The target, an NPCBM/NEW2 domain-containing protein from Actinomyces: MRRAQSASGGPTTKAAPGYLADLPAKSSSFSAAPVKIAGTSYPHALSYTSAGSSEGAGEWDLGGGYTRLTGTFGLSDETRDPSASFSLQILADSAPVATETISRGVSKSITLDLTGVKSLRIVLTPSGGASGAIAVLGDVKLS

The starting binder, an antibody Fv: VH: QVQLQQSGTELVMPGASVKMSCKASGYTSTIYTMHWVKQRPGQGLEWIGSIKSYSGSTSHNEKFKGKATLTVDESSSTAYMQLSSLTSEDSAVYFCSRKEMQPPQETYWGQGTSVTVSS VL: DIVLTQSPAILSVSPGERVSFSCRASQNIDDNLHWYQQRTNESPRLIIKYASELASGIPSRFSGSGSGTDFTLSINSVESEDIADYYCQQNYEVVATFGGGTKLELK

Computed backbone of the complex, before any changes:
């Protein structure tokens, strides 16, 4: 069995808190704009509009500079299909740390300890044949 | 319910090394961070370092770099800490603490391993 | 490193009294402050996370407050099972630190 090689340390100085929508992504399928989820406005939102079965994804290099993620996830109020849904997956250093179903009219609040996490990935996969459904990462904040 | 069982008491000579274990049972996820904490007799808690179960990535208190080596064996759900070049200052109880990475991100503690470095 | 200073070192109380524990950080740590209880010969137990959030299974007589540099743990009516050492701990940085502890004892 190969023993994992340790890499000592991350940054000794914490990064300034910020919204994910305002941070440069390594890669992203998401659009930044204010969006409403279940009647509530999220001015620092990221969103993904379904096109068939294609997933939307974003990846950010965190460099170990954050300890906490908070955010609200749901479908935009502009989504017309009441049966629309997405699978949401949040990965920290490639490990799936949260998995949720996002559906019309319901918001999900997530809080995660990300201490020492170097890489963040968020994946949204449309369920069924929903067309033009809009999944929203509402005011996701790193601190 | 997660339970952490730590290895037994160690009586060792100065200059030796000791490797202690922390075995988990009752878990529903293998995605966690294991923390190690030192407590000398009658003293407070001191953070040693941590290791992520899935990547092997570690972080250390600067005081313990070179002193403590952290590893994980995922096949046995066991985390290890090796302390090297032991001195009387290393005589303490050592706790493991497992923080689940998936919500609600619960924290569990082992019962502690006592290490006594003689003479 | 972020230094956490707990005061007083010892609190002596009678059952039913309200008590407060102080923790001061050497720099702003927002709400990244957690409280642990350790009874004699036991492992530490998380009681408050993120300054004010009650941990799972912890009685409602415990509460936490504060942000920035000044933090308080309170027990609104001390019970005999609350006799323990109490530690604050920060995770504002990856390198965690503990305060020096406050011992709660009976008069």
């Amino acid at each position: 069995m190969r023993r994992a090689q340790s890499a000592s340390g991350g940054p000794t100085t914490k990064a300034a808190p910020g919204y994910l929508a305002d941070l440069p992504a390594k890669s992203s399928s998401f659009s930044a704009a204010p969006v409403k989820i279940a009647g509530t406005s999220y001015p620092h939102a990221l969103s993904y509009t379904s096109a068939g079965s294609s997933e939307g994804a974003g990846e950010w290099d965190l460099g170990g500079g954050y300890t906490r993620l908070t955010g609200t996830f749901g479908l935009s109020d502009e989504t017309r299909d009441p049966s629309a849904s997405f699978s949401l997956q949040i990965l920290a250093d490639s490990a799936p740390v949260a998995t949720e179903t996002i559906s019309r009219g319901v918001s999900k609040s997530i809080t995660l300890d990300l201490t020492g996490v170097k890489s963040l990935r968020i994946v949204l996969t449309p369920s069924g044949g929903a067309s033009g459904a809009i999944a929203v990462l509402g005011d996701v904040k790193l601190s | 319910q997660v339970q952490l069982q730590q290895s037994g008491t160690e009586l060792v000579m100065p200059g030796a090394s000791v490797k202690m274990s922390c075995k988990a049972s009752g878990y529903t996820s293998t995605i966690y961070t294991m923390h190690w904490v030192k407590q000398r007799p009658g003293q407070g808690l001191e953070w040693i370092g941590s290791i992520k179960s899935y990547s092997g990535s570690t972080s250390h208190n600067e005081k313990f770099k070179g002193k403590a080596t952290l590893t994980v064996d995922e096949s046995s759900s066991t985390a290890y800490m090796q302390l090297s070049s032991l001195t009387s200052e290393d005589s303490a109880v050592y706790f493991c603490s497992r923080k689940e990475m998936q919500p609600p991100q619960e924290t569990y503690w082992g019962q502690g391993t006592s290490v006594t470095v003689s003479s | 490193d972020i230094v956490l200073t707990q005061s007083p070192a010892i609190l002596s109380v009678s059952p039913g009294e309200r008590v407060s524990f102080s923790c001061r950080a050497s720099q702003n740590i927002d709400d990244n402050l957690h409280w642990y209880q350790q009874r004699t010969n036991e492992s530490p137990r998380l009681i408050i996370k993120y300054a004010s959030e009650l941990a799972s299974g912890i009685p409602s007589r415990f509460s936490g407050s504060g942000s920035g540099t000044d933090f308080t743990l309170s027990i609104n009516s001390v019970e005999s099972e609350d006799i323990a050492d109490y530690y604050c701990q920060q995770n504002y940085e990856v390198v965690a630190t503990f305060g020096g502890g406050t011992k709660l004892e009976l008069k």

Numbering is sequential along each chain and follows no antibody scheme. Binder residues are marked heavy or light, and all others belong to the target. Every structure and outcome described here was computed, and none was measured in an assay.

The site combined a hydrophobic patch on the target's strands (A95, P96, V97, A98, I110 and L112) with polar and charged residues, including K14, T67, R68, E100, D113 and T115. At the start, the heavy chain lay against the patch and the stretch from D113 to V117, while the light chain reached K14, R68, D113 and T115. Each step added mutations to the incumbent, the best design up to that point.

## Step 1: heavy 52 and light 31

Heavy K52R + light D31E scored about level with the starting design and was not kept. In CDR-H2, heavy K52 had hydrogen-bonded to the T115 backbone and rested against G116 and V117, whereas arginine kept only G116. In CDR-L1, the longer glutamate lost the salt bridge to R68. New salt bridges, from light D30 to K14 and light E53 to R68, may have offset these losses.

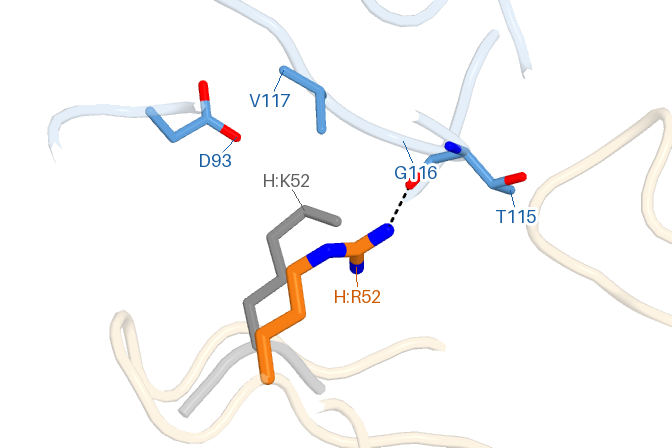
Heavy K52R is shown near D93, T115, G116 and V117, with the old side chain gray, the new one orange and target residues blue. Throughout, dashed lines are the polar contacts of just the one model drawn; some don't hold up in repeat predictions, and the text doesn't count them.

## Step 2: heavy 31 and 54

Heavy I31L + heavy Y54R was predicted to impair binding severely. Heavy I31, in CDR-H1, had lain against A95 and P96, and heavy Y54, in CDR-H2, against D93 and A95. The mutant could not be placed reliably on the target, so its contacts offer no explanation. A charged arginine may suit this largely nonpolar surface poorly, but either mutation could have been responsible.

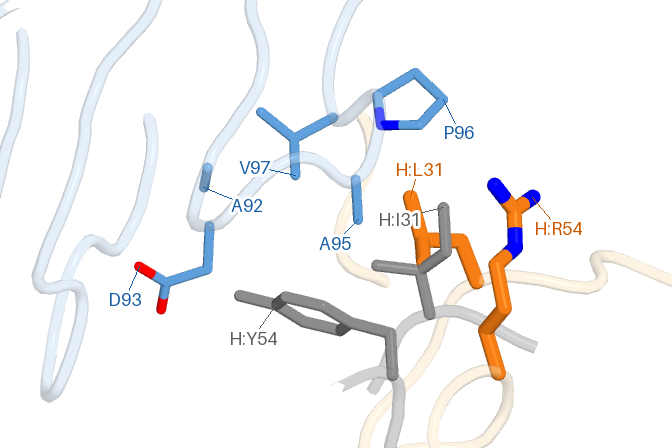
Heavy I31L + heavy Y54R is shown with A92, D93, A95, P96 and V97.

## Step 3: heavy 58

Heavy T58H left predicted binding essentially unchanged, and the incumbent stayed. This CDR-H2 threonine had only grazed G9, and histidine found no lasting partner, as might be expected at the edge of an interface.

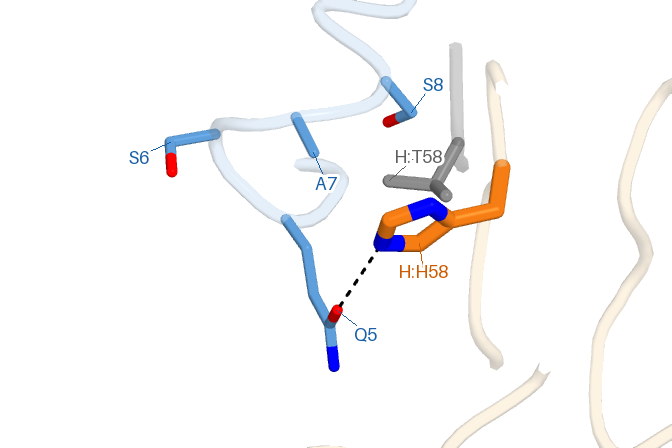
Heavy T58H is shown with target residues Q5 to S8.

## Step 4: heavy 101 and light 92

Heavy M101V + light Y92R was computed to be favorable and became the incumbent. In CDR-H3, methionine had only brushed the target, while valine sat against L112 and made a backbone-to-backbone hydrogen bond with D113. Branched at its beta carbon, valine favors an extended backbone, which may help it pair with a strand. In CDR-L3, arginine lay against K14 as tyrosine had. The pose also shifted, bringing heavy I31 and heavy Y54 onto V97, and neither mutation can be credited alone.

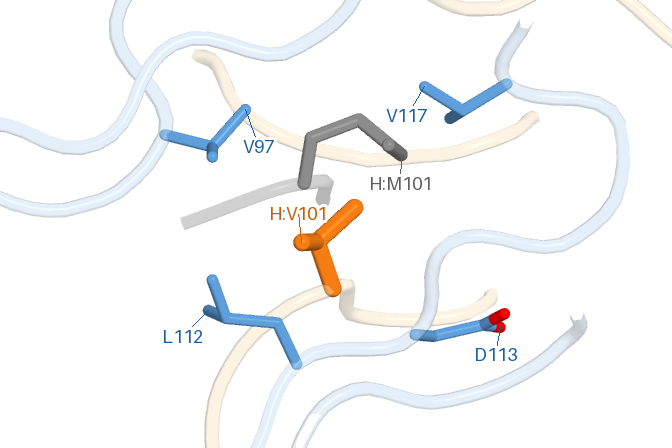
Heavy M101V is shown beside V97, L112, D113 and V117.

## Step 5: heavy 55 and light 92

Heavy S55T + light R92Y scored far below the incumbent. The CDR-H2 serine had skimmed D93, and threonine made similarly faint contact with A92, D93 and A95. The restored tyrosine still met K14. These small differences do not explain so large a drop.

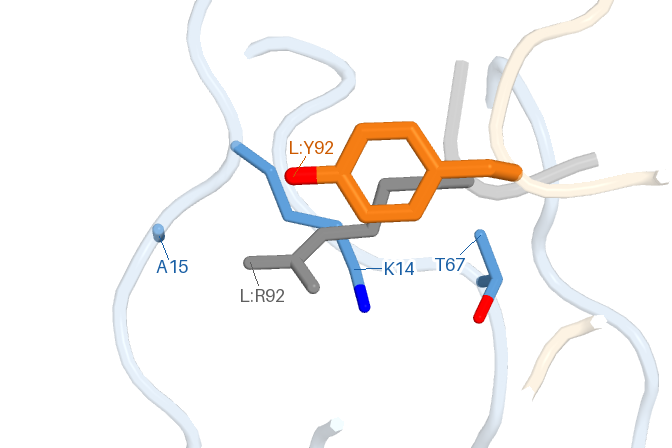
Light R92Y is shown with K14, A15 and T67.

## Step 6: light 92 and 93

Light R92Q + light E93Y was predicted to impair binding. Glutamine stayed against K14, and the new tyrosine covered T12 to K14, where glutamate had only grazed T115. Nearby, light N91 lost a hydrogen bond to T115. The added packing apparently did not make up for what the pair disturbed in CDR-L3.

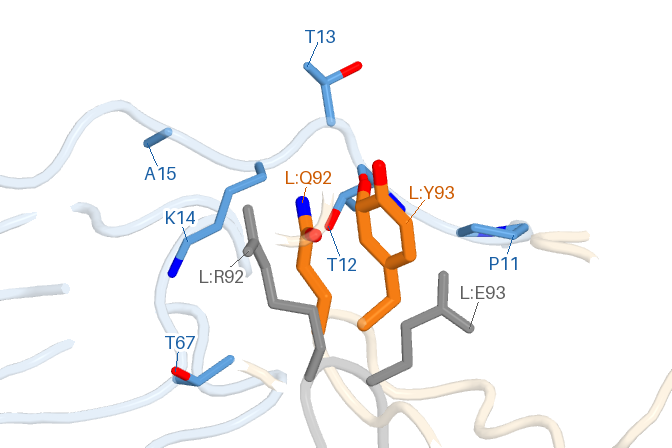
Light R92Q + light E93Y is shown with P11 to A15 and T67.

## Step 7: heavy 57 and 102

Heavy S57N + heavy Q102Y scored above the incumbent and replaced it. In CDR-H3, glutamine had offered a hydrogen bond to the V97 backbone. Tyrosine instead lay across A98, I110 and L112 and hydrogen-bonded to E100, while heavy P104 settled onto T111 and L112. An aromatic ring tipped with a hydroxyl suits a hydrophobic patch bordered by an acid. The CDR-H2 asparagine gained only a faint contact with D93, so tyrosine is the likelier cause, although it was not tested alone.

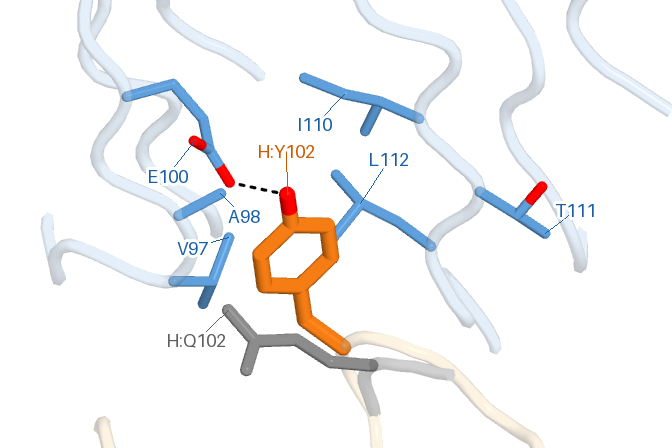
Heavy Q102Y is shown among V97, A98, E100 and I110 to L112.

## Step 8: light 32 and 92

Light N32S + light R92Q was computed to be unfavorable. In CDR-L1, the smaller serine kept the hydrogen bond to T67 but no longer packed against it. Glutamine gained a hydrogen bond to K14 but lost the one arginine now made to the G65 backbone. Shorter reach at either position may have cost more than new salt bridges elsewhere returned.

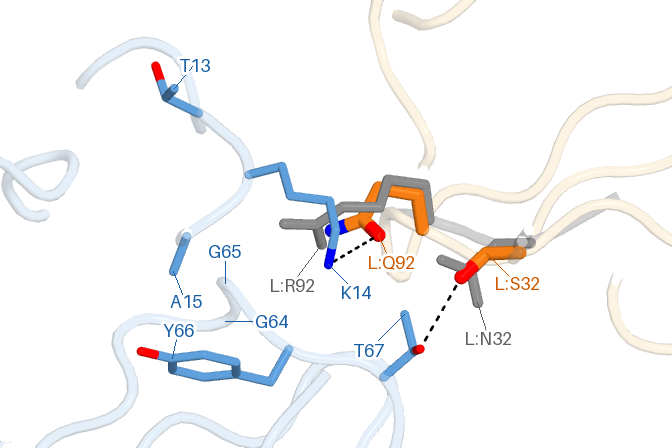
Light N32S + light R92Q is shown with T13 to A15 and G64 to T67.

## Step 9: heavy 103 and light 92

Heavy P103D + light R92Y was computed to be roughly neutral and was not carried forward. The CDR-H3 proline had hardly reached T111, whereas aspartate hydrogen-bonded to its backbone. Unlike proline, aspartate has a backbone NH to donate. Tyrosine kept the K14 contact but gave up the G65 bond, so a gain and a loss may have cancelled.

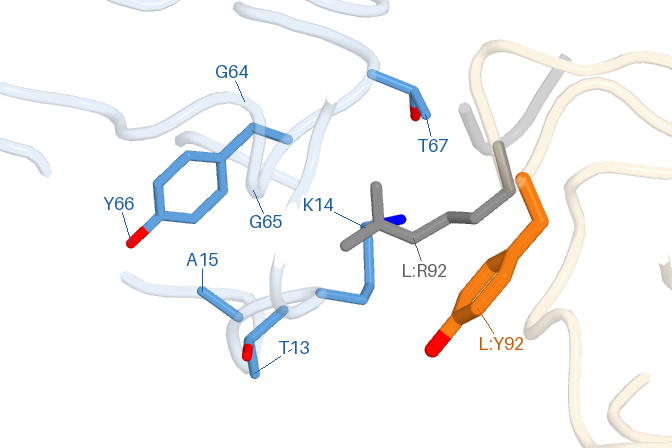
Light R92Y is shown with T13 to A15 and G64 to T67.

## Step 10: heavy 54 and light 30

With heavy Y54W + light D30N, the design scored far below the incumbent. Tryptophan covered A95 and V97 just as tyrosine had, though heavy P104 lost contact with L112. In CDR-L1, an aspartate close to K14 became a neutral asparagine lying against P17. The bulkier ring, the lost negative charge or both could have been to blame.

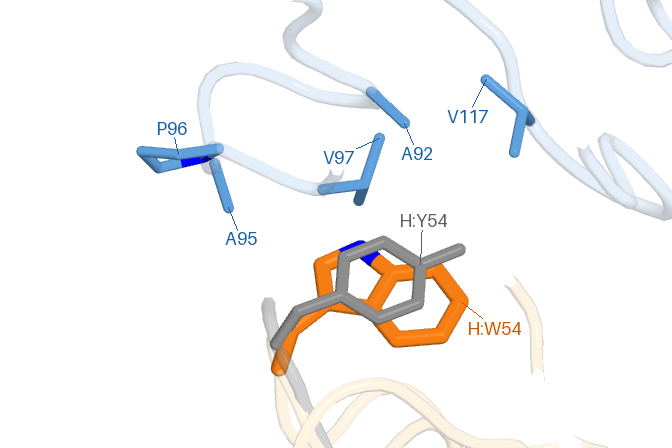
Heavy Y54W is shown with A92, A95, P96, V97 and V117.

## Step 11: heavy 54

On its own, heavy Y54F was predicted to impair binding. Phenylalanine met the same residues, A95 and V97, so the contacts do not reveal why. Because the side chains differ only by a hydroxyl, that group appears to matter here.

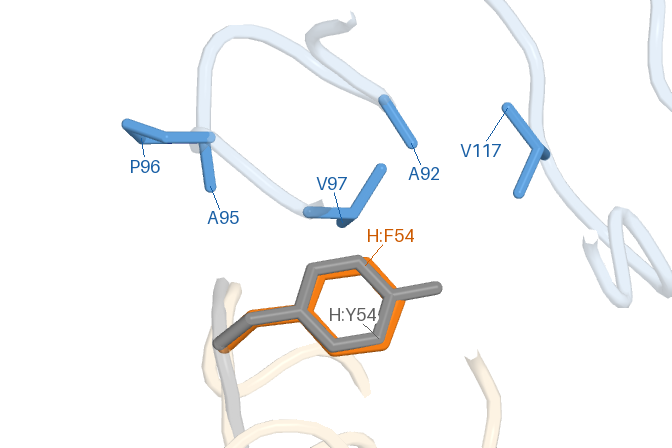
Heavy Y54F is shown with A92, A95, P96, V97 and V117.

## Step 12: heavy 52 and 57

Heavy K52S + heavy N57H was computed to be strongly unfavorable. Serine lost lysine's hydrogen bond to the T115 backbone and made no stable contact. Histidine traded a slight touch on D93 for slight ones on G116 and K118, and the pose moved. The long lysine may have helped to anchor CDR-H2, although losing its bond was tolerated in step 1, where arginine preserved reach and charge.

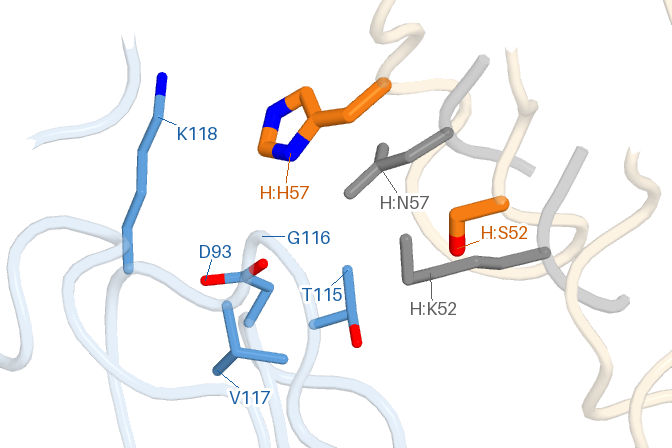
Heavy K52S + heavy N57H is shown with D93 and T115 to K118.

## Step 13: light 28 and 92

Light N28Y + light R92T scored below the incumbent. In CDR-L1, tyrosine pressed against K14, which asparagine had only skimmed. Threonine, however, lost both arginine's packing on K14 and its bond to G65, plausibly because it was too short. Its CDR-L3 neighbors also lost contacts with T115 and G116.

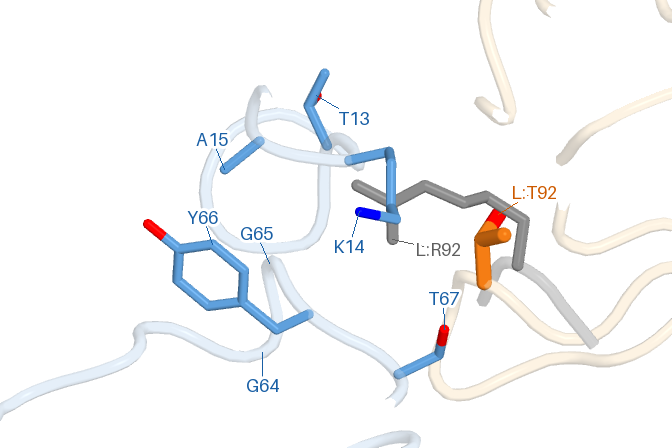
Light R92T is shown with T13 to A15 and G64 to T67.

## Step 14: light 91

Light N91T was predicted to improve binding and was kept. This CDR-L3 asparagine had hydrogen-bonded to T115, whereas threonine only brushed T67 and T115. Elsewhere, light N32 gained a hydrogen bond to R68, light V94 moved from G116 to T115, and heavy Y102 packed against E100. The benefit was therefore probably indirect, perhaps a better seating of the surrounding loops.

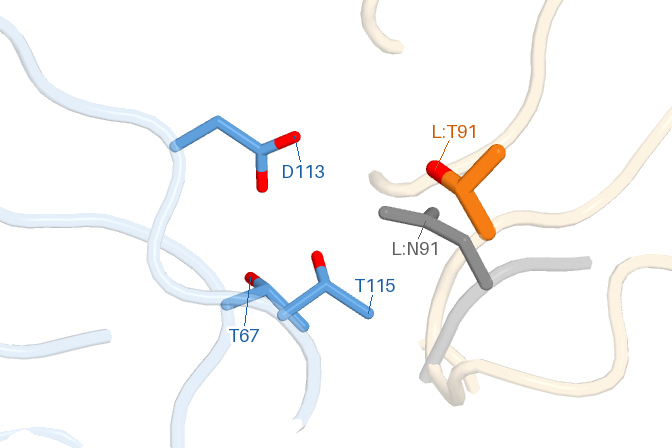
Light N91T is shown with T67, D113 and T115.

## The resulting design

The best design overall carried heavy S57N + heavy M101V + heavy Q102Y + light N91T + light Y92R. It scored far above the start, and its interface was modelled with confidence.

Its sequence: VH: QVQLQQSGTELVMPGASVKMSCKASGYTSTIYTMHWVKQRPGQGLEWIGSIKSYSGNTSHNEKFKGKATLTVDESSSTAYMQLSSLTSEDSAVYFCSRKEVYPPQETYWGQGTSVTVSS VL: DIVLTQSPAILSVSPGERVSFSCRASQNIDDNLHWYQQRTNESPRLIIKYASELASGIPSRFSGSGSGTDFTLSINSVESEDIADYYCQQTREVVATFGGGTKLELK

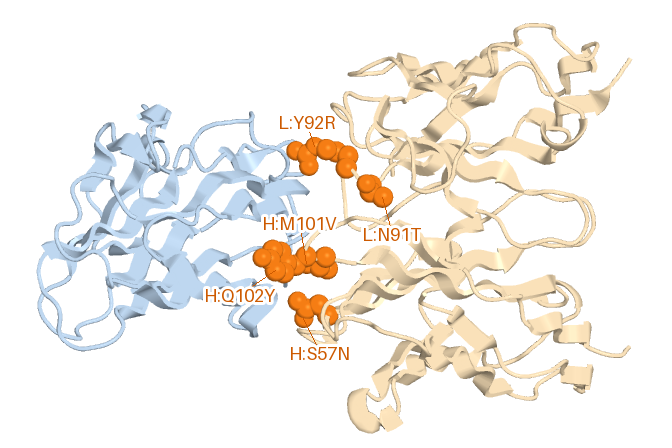
The whole complex is shown with the target pale blue, the binder pale orange and side chains that differ from the start as orange spheres.

## What the target wants

The predictions favored a CDR-H3 fitted to the target's strands: valine at heavy 101 pairing with the D113 backbone, tyrosine at heavy 102 spanning the hydrophobic patch to E100, and proline at heavy 104 resting on T111 to D113. Beside it, heavy I31 and heavy Y54 covered V97, and a long, positive side chain at heavy 52 reached the loop at T115.

On the light chain, they favored threonine at 91 and, less certainly, arginine at 92, which reached the G65 backbone despite the like charge of K14 nearby. Light D30 and light D31 paired with K14 and R68, and light N32 bonded to T67 and R68.

The clearest substitution to avoid was phenylalanine at heavy 54. Arginine or tryptophan there, serine at heavy 52 or light 32, and glutamine or threonine at light 92 also appeared in designs with poorer predicted binding, though always alongside a second mutation.